Interviewer: The target is exodeoxyribonuclease 7 small subunit: MTPTSPDTDPAADTTAAGVTPAEETDPLPADIAELSYEAARDQLVEVVRRLESGQGGLEDSIGLWERGEMLARRCQQWLDGARERLDDAVAARRSGD

The starting antibody Fv, with its heavy chain (HC) and light chain (LC) each numbered sequentially, is: VH: QVQLVQSGAEVKKPGSSVKVSCKASGGSVRWSPIHWVRQAPGQGLEWMGEILPYGNQPDYNQRFKGRVTITADESTSTAYMELSSLRSEDTAVYYCARQEYSAVIIGRLIWGQGTLVTVSS VL: DIVMTQTPLSLSVTPGQPASISCRSSQSLVDIFGYTKLHWYLQKPGQSPQLLIYEASKRFSGVPDRFSGSGSGTDFTLKISRVEAEDVGVYYCMQNLEPTLTFGQGTKLEIK

In silico complex, binder last:
Amino acid sequence: MTPTSPDTDPAADTTAAGVTPAEETDPLPADIAELSYEAARDQLVEVVRRLESGQGGLEDSIGLWERGEMLARRCQQWLDGARERLDDAVAARRSGD
Amino acid sequence: QVQLVQSGAEVKKPGSSVKVSCKASGGSVRWSPIHWVRQAPGQGLEWMGEILPYGNQPDYNQRFKGRVTITADESTSTAYMELSSLRSEDTAVYYCARQEYSAVIIGRLIWGQGTLVTVSS
Amino acid sequence: DIVMTQTPLSLSVTPGQPASISCRSSQSLVDIFGYTKLHWYLQKPGQSPQLLIYEASKRFSGVPDRFSGSGSGTDFTLKISRVEAEDVGVYYCMQNLEPTLTFGQGTKLEIK
Repeated sequence: MTPTSPDTDPAADTTAAGVTPAEETDPLPADIAELSYEAARDQLVEVVRRLESGQGGLEDSIGLWERGEMLARRCQQWLDGARERLDDAVAARRSGD
Repeated sequence: QVQLVQSGAEVKKPGSSVKVSCKASGGSVRWSPIHWVRQAPGQGLEWMGEILPYGNQPDYNQRFKGRVTITADESTSTAYMELSSLRSEDTAVYYCARQEYSAVIIGRLIWGQGTLVTVSS
Repeated sequence: DIVMTQTPLSLSVTPGQPASISCRSSQSLVDIFGYTKLHWYLQKPGQSPQLLIYEASKRFSGVPDRFSGSGSGTDFTLKISRVEAEDVGVYYCMQNLEPTLTFGQGTKLEIK
């Protein structure tokens, strides 16, 4: 019986958002890190459209895919920040009791 | 601040070609589409094509099919538009315009100053 | 291509009077996120086009509040509440829903 999955170290099993032992969260490039939600979203749509067109070789497609991932991370930063602001506002209302 | 500076005015003979340059300053052009738009005297704006410098992949207006070539050089932050088989109807001001992605304004085009190309015999 | 149709093609307006320009697109300009990809540009004589209104109704920085945009879907309007001499030029609507940018024919505004 070797049911112990060899590499199932529980230390990282559900750090959902991709927090893995080998994960390295690269900082976003400056041209992405400063984008508004709408600007990042618009660029992401453009990247997806170009990927779907099938133009370019494998290396170009990988680079586009990587760009899309970074833009998606930027969009997520905005959504997480909005959620945090909402949570803070809710907490402030409760403490006013 | 991003600016687009275009090459100078040109006078050409029918049947020849012209290549207009558009240099971006103040940042990488790699992920910003660069468009080319022309305006004949007294006429409206006509889109000619665009390029995403990453991958150097242009898309063209079918009305210019086979006569326009758009390229980009990331190392010099410069885009080029070449129009071949020139006719007198190609006399126009040629603009480059870059898609701006900023935290302030979404969807704004940054326009170059324009390049007058005159085609006459 | 998305066809953009402007009316009128020419306006002659007494200073201080209002002006209204219409733009109609051949298909909806609303993207999958609900943003309207319709923009208004002014080209003053001898200059490159300059942004006035973006996303149908949003005024670009520095644009006087006498300019306003409205509309949705396929029908859009630019209004100038009181025309001034510096408003002379050609007004274009433009769509960037698709990478193939298309422009209205332009509306030339002159002072009567």

Designer: All structures and binding changes here are computed predictions, not measurements.

Interviewer: What is your best estimate of whether HC Y54L + N56S + Q57I strengthens, weakens or preserves binding?

Designer: It weakens binding greatly, by this estimate. In CDR-H2, HC Tyr54 lies against target Asp60, Gly63 and Leu64 and hydrogen-bonds to the backbone of the first two. HC Gln57 meets target Gln55, while HC Asn56 has no steady partner. The mutant cannot be placed reliably on the target. Losing the aromatic ring may matter, but the substitutions are not separated. The starting design remains the reference.

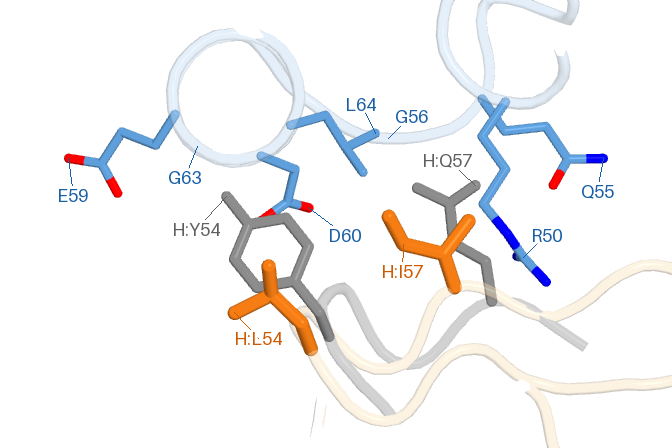
HC Y54L + Q57I, with old side chains in gray, new ones in orange, and target residues including Gln55, Asp60, Gly63 and Leu64 in blue. The close-ups each come from a single predicted structure, whose polar contacts are dashed; the text counts only contacts that most of the models share.

Interviewer: Characterise the predicted binding outcome of LC F33L + P99S.

Designer: Essentially unchanged binding is predicted, so the reference stays. LC Phe33 in CDR-L1 rests against target Arg41 and Val45, and the smaller leucine reaches only Arg41. In CDR-L3, LC Pro99 leans on target Arg49, whereas serine just grazes it and target Glu46. Either both changes matter little or their effects cancel.

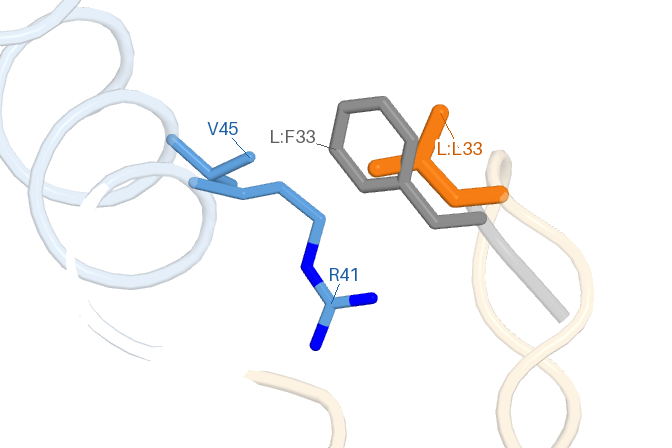
LC F33L beside target Arg41 and Val45.

Interviewer: Is LC P99G alone predicted to impair binding?

Designer: No, it improves predicted binding and becomes the reference. Glycine gives up proline's packing against target Arg49 and only brushes that residue and target Glu46. The contacts do not explain the gain, though a more flexible backbone might let the loop settle better.

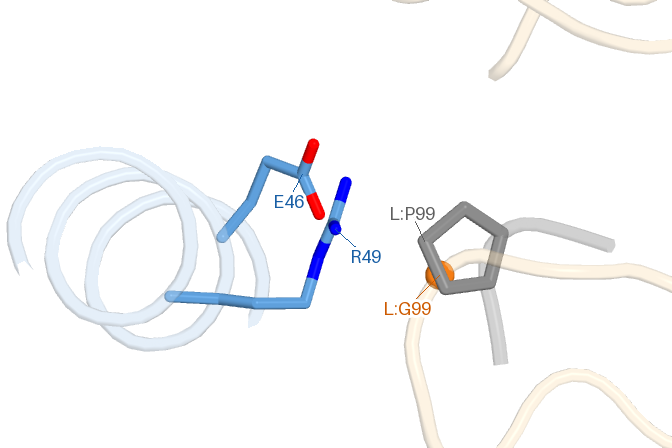
LC P99G beside target Glu46 and Arg49.

Interviewer: Would you estimate that LC G99D strengthens, weakens or preserves binding?

Designer: Weakens, by this estimate, so glycine stays. Aspartate restores packing against target Arg49 but forms no salt bridge. Elsewhere, HC Ile106 gains contact with target Ala39, and HC Pro33 loses its packing against target Glu46. An acid may be poorly suited here because that glutamate lies nearby as well as the arginine.

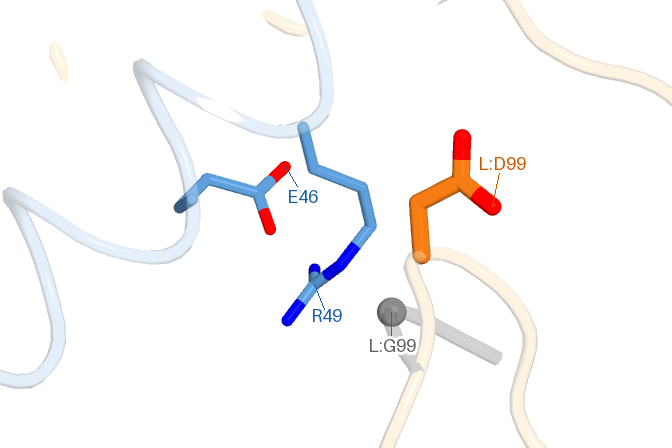
LC G99D beside target Glu46 and Arg49.

Interviewer: How would you characterise the outcome of HC Y54H + G55R + Y101N?

Designer: Severely impaired binding, as modelled, and none of it is kept. In the reference, HC Tyr54 covers target Asp60, Gly63 and Leu64, HC Gly55 skims Asp60, and HC Tyr101 in CDR-H3 lies across target Ala39, Asp42 and Gln43. The mutant has no dependable binding geometry. Shrinking both tyrosines probably costs packing, and arginine may crowd the loop, but I cannot single out a cause.

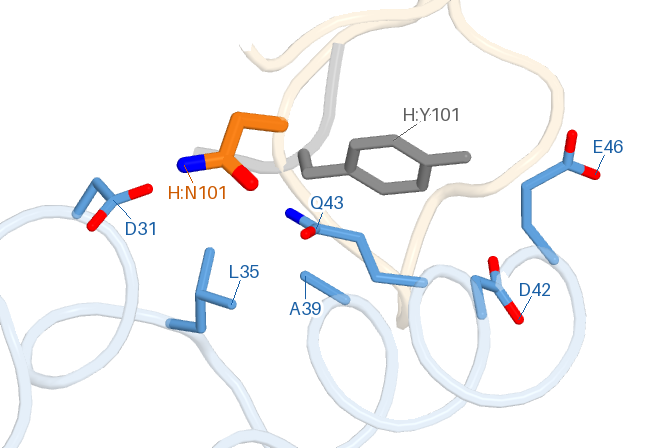
HC Y101N, overlaid on the reference pose, near target Ala39, Asp42 and Gln43.

Interviewer: Do you expect HC Q57Y + LC D31W to impair binding?

Designer: Yes, predicted binding is impaired, and the reference stands. HC Gln57 contacts target Gln55 and makes a backbone hydrogen bond to target Arg50. LC Asp31 sits near the like-charged target Asp42, so replacing it could relieve repulsion. The bulky aromatics may be hard to accommodate, but the mutant's placement is too uncertain to tell.

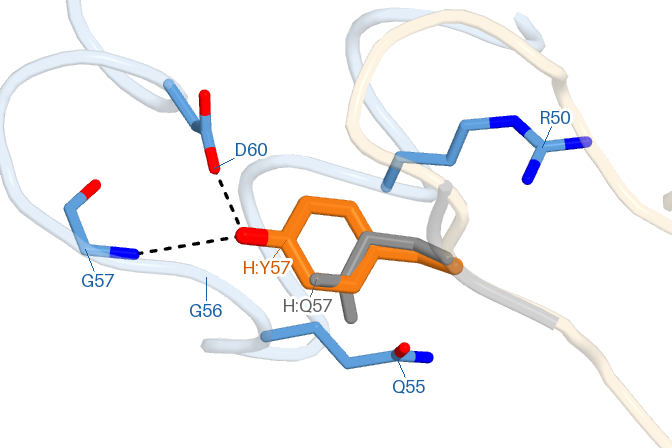
HC Q57Y near target Arg50, Gln55 and Asp60.

Interviewer: By your estimate, does HC Y54F + Q57L strengthen, weaken or preserve binding?

Designer: Strengthens, by this estimate, and both substitutions enter the reference. HC Phe54 keeps the ring against target Asp60, Gly63 and Leu64 while dropping the hydrogen bond to the Asp60 backbone, which therefore looks dispensable. HC Leu57 retains the contact with target Gln55 and the backbone bond to target Arg50. Less polar side chains may be cheaper to bury here, although either substitution could account for the gain.

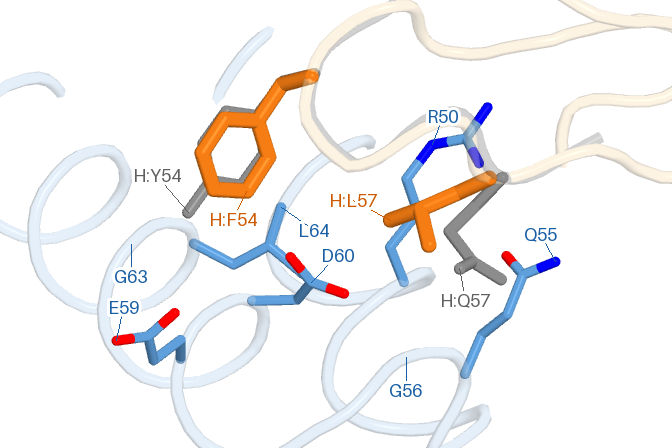
HC Y54F + Q57L near target Arg50, Gln55, Asp60, Gly63 and Leu64.

Interviewer: Characterise the expected outcome of HC F54E + HC L57G + LC Y35N.

Designer: Greatly impaired binding is expected, so the reference holds. The mutant removes the HC Phe54 ring, the HC Leu57 side chain, and LC Tyr35, which both packs against and hydrogen-bonds to target Arg41. No trustworthy pose emerges. Lost packing and a new acid near target Asp60 are plausible contributors.

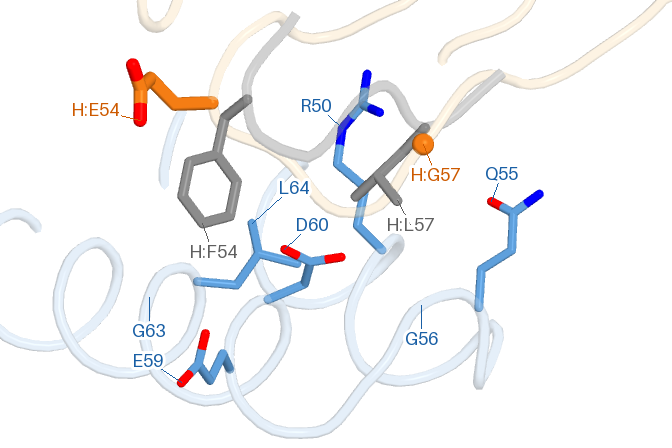
HC F54E + L57G near target Gln55, Asp60, Gly63 and Leu64.

Interviewer: Does HC L57R impair predicted binding?

Designer: Yes, predicted binding is impaired, and leucine stays. The backbone bond to target Arg50 survives, but packing against target Gln55 gives way to a hydrogen bond with its backbone. I infer that this bond does not repay the lost packing and the cost of drawing a charge out of water.

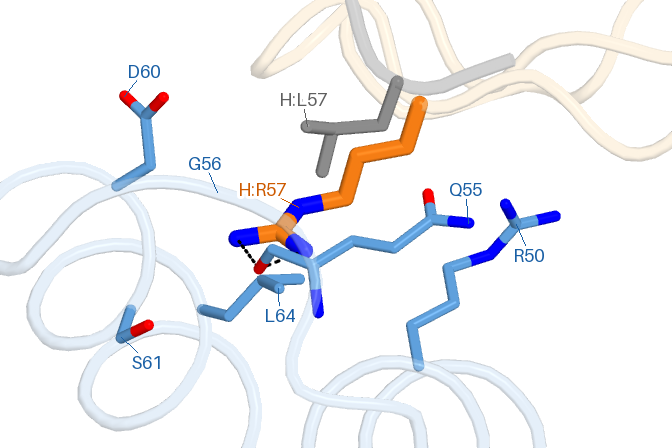
HC L57R near target Arg50, Gln55, Asp60 and Leu64.

Interviewer: What is your estimate for HC E50W + LC E98D: stronger, weaker or preserved binding?

Designer: Much weaker, by this estimate, and neither is kept. HC Glu50 in CDR-H2 forms salt bridges with target Arg49 and Arg50, despite lying near target Glu46. Tryptophan rests against Glu46 and forfeits the bridges. LC Asp98 keeps the backbone bond that glutamate makes to target Arg49, so the lost bridges are the likelier cause, though that change is not isolated.

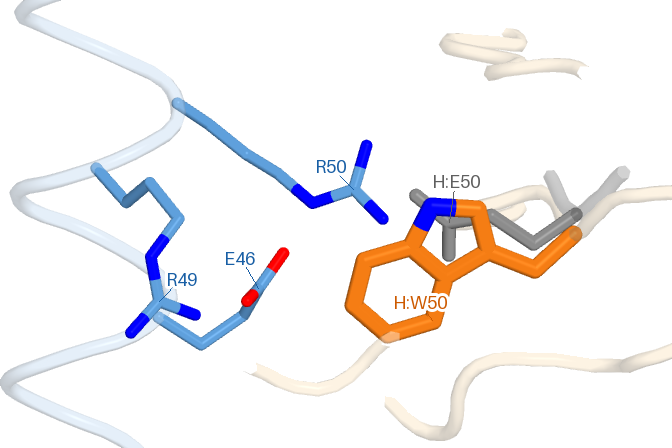
HC E50W beside target Glu46, Arg49 and Arg50.

Interviewer: Characterise the modelled outcome of HC E50Q + L52E + L57H.

Designer: Heavily impaired binding, as modelled, leaving the reference in place. Glutamine removes the charge that pairs with target Arg49 and Arg50. Polar residues also replace HC Leu52, which leans on target Arg50, and HC Leu57, which meets target Gln55. The new contacts cannot be predicted with confidence, but an acid at HC 52 apparently does not rescue this combination.

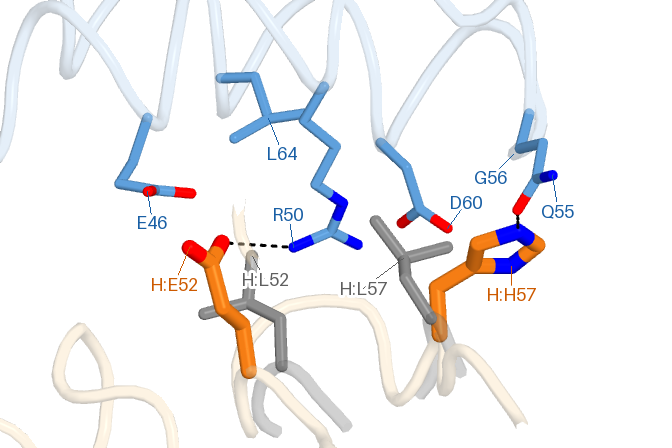
HC L52E + L57H near target Glu46, Arg50, Gln55 and Asp60.

Interviewer: Would HC P33S impair binding?

Designer: No; predicted binding is left about the same, and the reference is retained. HC Pro33 in CDR-H1 makes only glancing contact with target Arg50, while serine hydrogen-bonds to it. The new bond brings no evident benefit, perhaps because it merely replaces bonds to water.

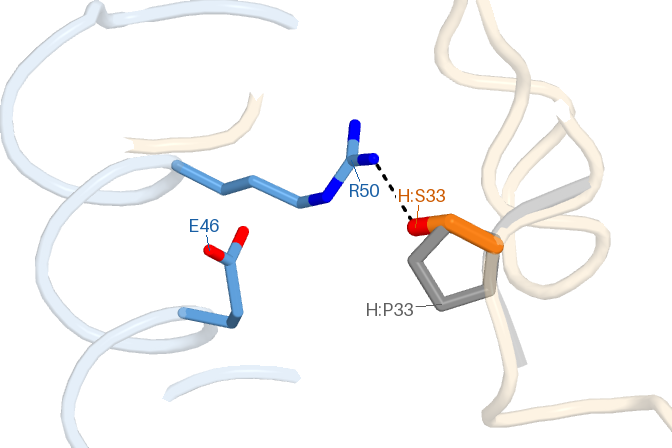
HC P33S beside target Glu46 and Arg50.

Interviewer: Do you estimate that HC P33T + HC P58A + LC E98G strengthens, weakens or preserves binding?

Designer: Strengthens, by this estimate, and this mutant becomes the reference. HC Thr33 gains a hydrogen bond to target Arg50, HC Ala58 keeps proline's backbone bond to target Gln55, and LC Gly98 loses the backbone bond to target Arg49, now hardly meeting it. Since serine at HC 33 also bonds to Arg50 without a gain, that bond alone is an unlikely explanation. Threonine's methyl group or freer loops could contribute, but the credit cannot be assigned.

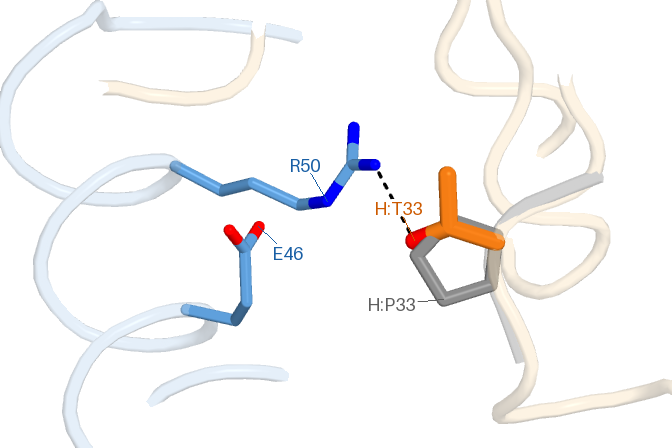
HC P33T beside target Glu46 and Arg50.

Interviewer: Characterise the predicted outcome of LC Y35V.

Designer: Improved binding is predicted, and valine joins the reference. Tyrosine at this CDR-L1 position packs against and hydrogen-bonds to target Arg41, whereas valine scarcely reaches it. Those losses do not explain an improvement. Possibly the smaller side chain lets the rest of the interface sit more comfortably.

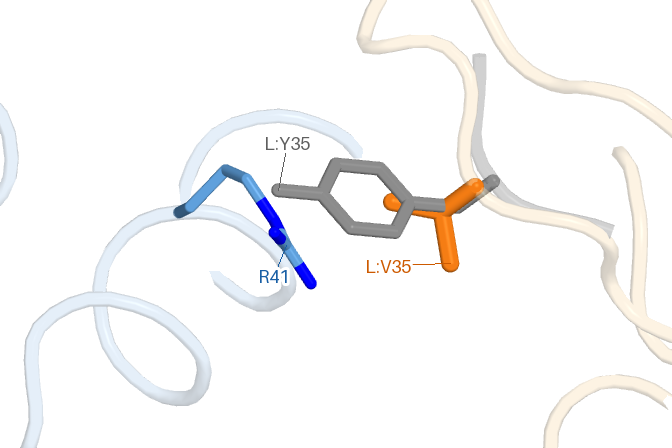
LC Y35V beside target Arg41.

Interviewer: Is LC G98Y expected to impair binding?

Designer: No; predicted binding is essentially intact, and glycine stays. Tyrosine turns a faint contact with target Arg49 back into a backbone hydrogen bond, but shows no packing through its ring. That suggests the bond contributes little.

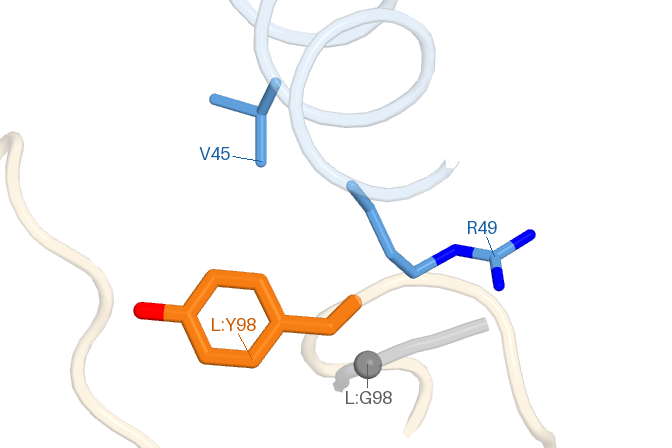
LC G98Y beside target Val45 and Arg49.

Interviewer: Which design is best overall?

Designer: The one carrying HC P33T + Y54F + Q57L + P58A and LC Y35V + E98G + P99G. It is predicted to bind far better than the starting design, with moderate confidence in the modelled interface.

Its sequence is: VH: QVQLVQSGAEVKKPGSSVKVSCKASGGSVRWSTIHWVRQAPGQGLEWMGEILPFGNLADYNQRFKGRVTITADESTSTAYMELSSLRSEDTAVYYCARQEYSAVIIGRLIWGQGTLVTVSS VL: DIVMTQTPLSLSVTPGQPASISCRSSQSLVDIFGVTKLHWYLQKPGQSPQLLIYEASKRFSGVPDRFSGSGSGTDFTLKISRVEAEDVGVYYCMQNLGGTLTFGQGTKLEIK

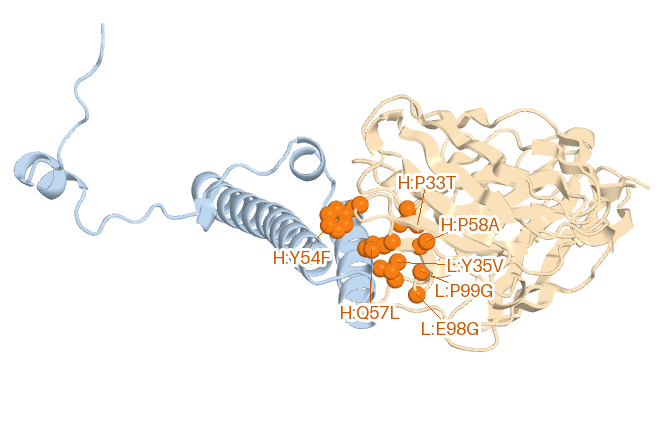
The whole final complex, with the target in pale blue, the binder in pale orange, and side chains that differ from the start as orange spheres.

Interviewer: What does this target want from a binder?

Designer: The predictions favor an acid at HC 50 to pair with target Arg49 and Arg50, with HC Leu52 and Thr33 also engaging Arg50. They favor nonpolar packing alongside it: phenylalanine at HC 54 over target Asp60, Gly63 and Leu64, and leucine at HC 57 against target Gln55, Asp60 and Leu64.

Further along, HC Tyr101 covers target Ala39, Asp42 and Gln43, HC Ile106 meets target Glu38, LC Phe33 rests on target Arg41 and Val45, and LC Lys37 pairs with target Asp42. None of these is varied alone, so their individual worth is uncertain. Small residues suit the nearby light-chain loops, specifically valine at LC 35 and glycine at LC 99, while LC 98 accepts either glycine or tyrosine.

The predictions argue against arginine at HC 57 and aspartate at LC 99. On the less direct evidence of combined substitutions, they also discourage removing the HC 50 charge or the large rings at HC 54 and 101. They favor preserving those salt bridges and packing surfaces over simply adding hydrogen bonds.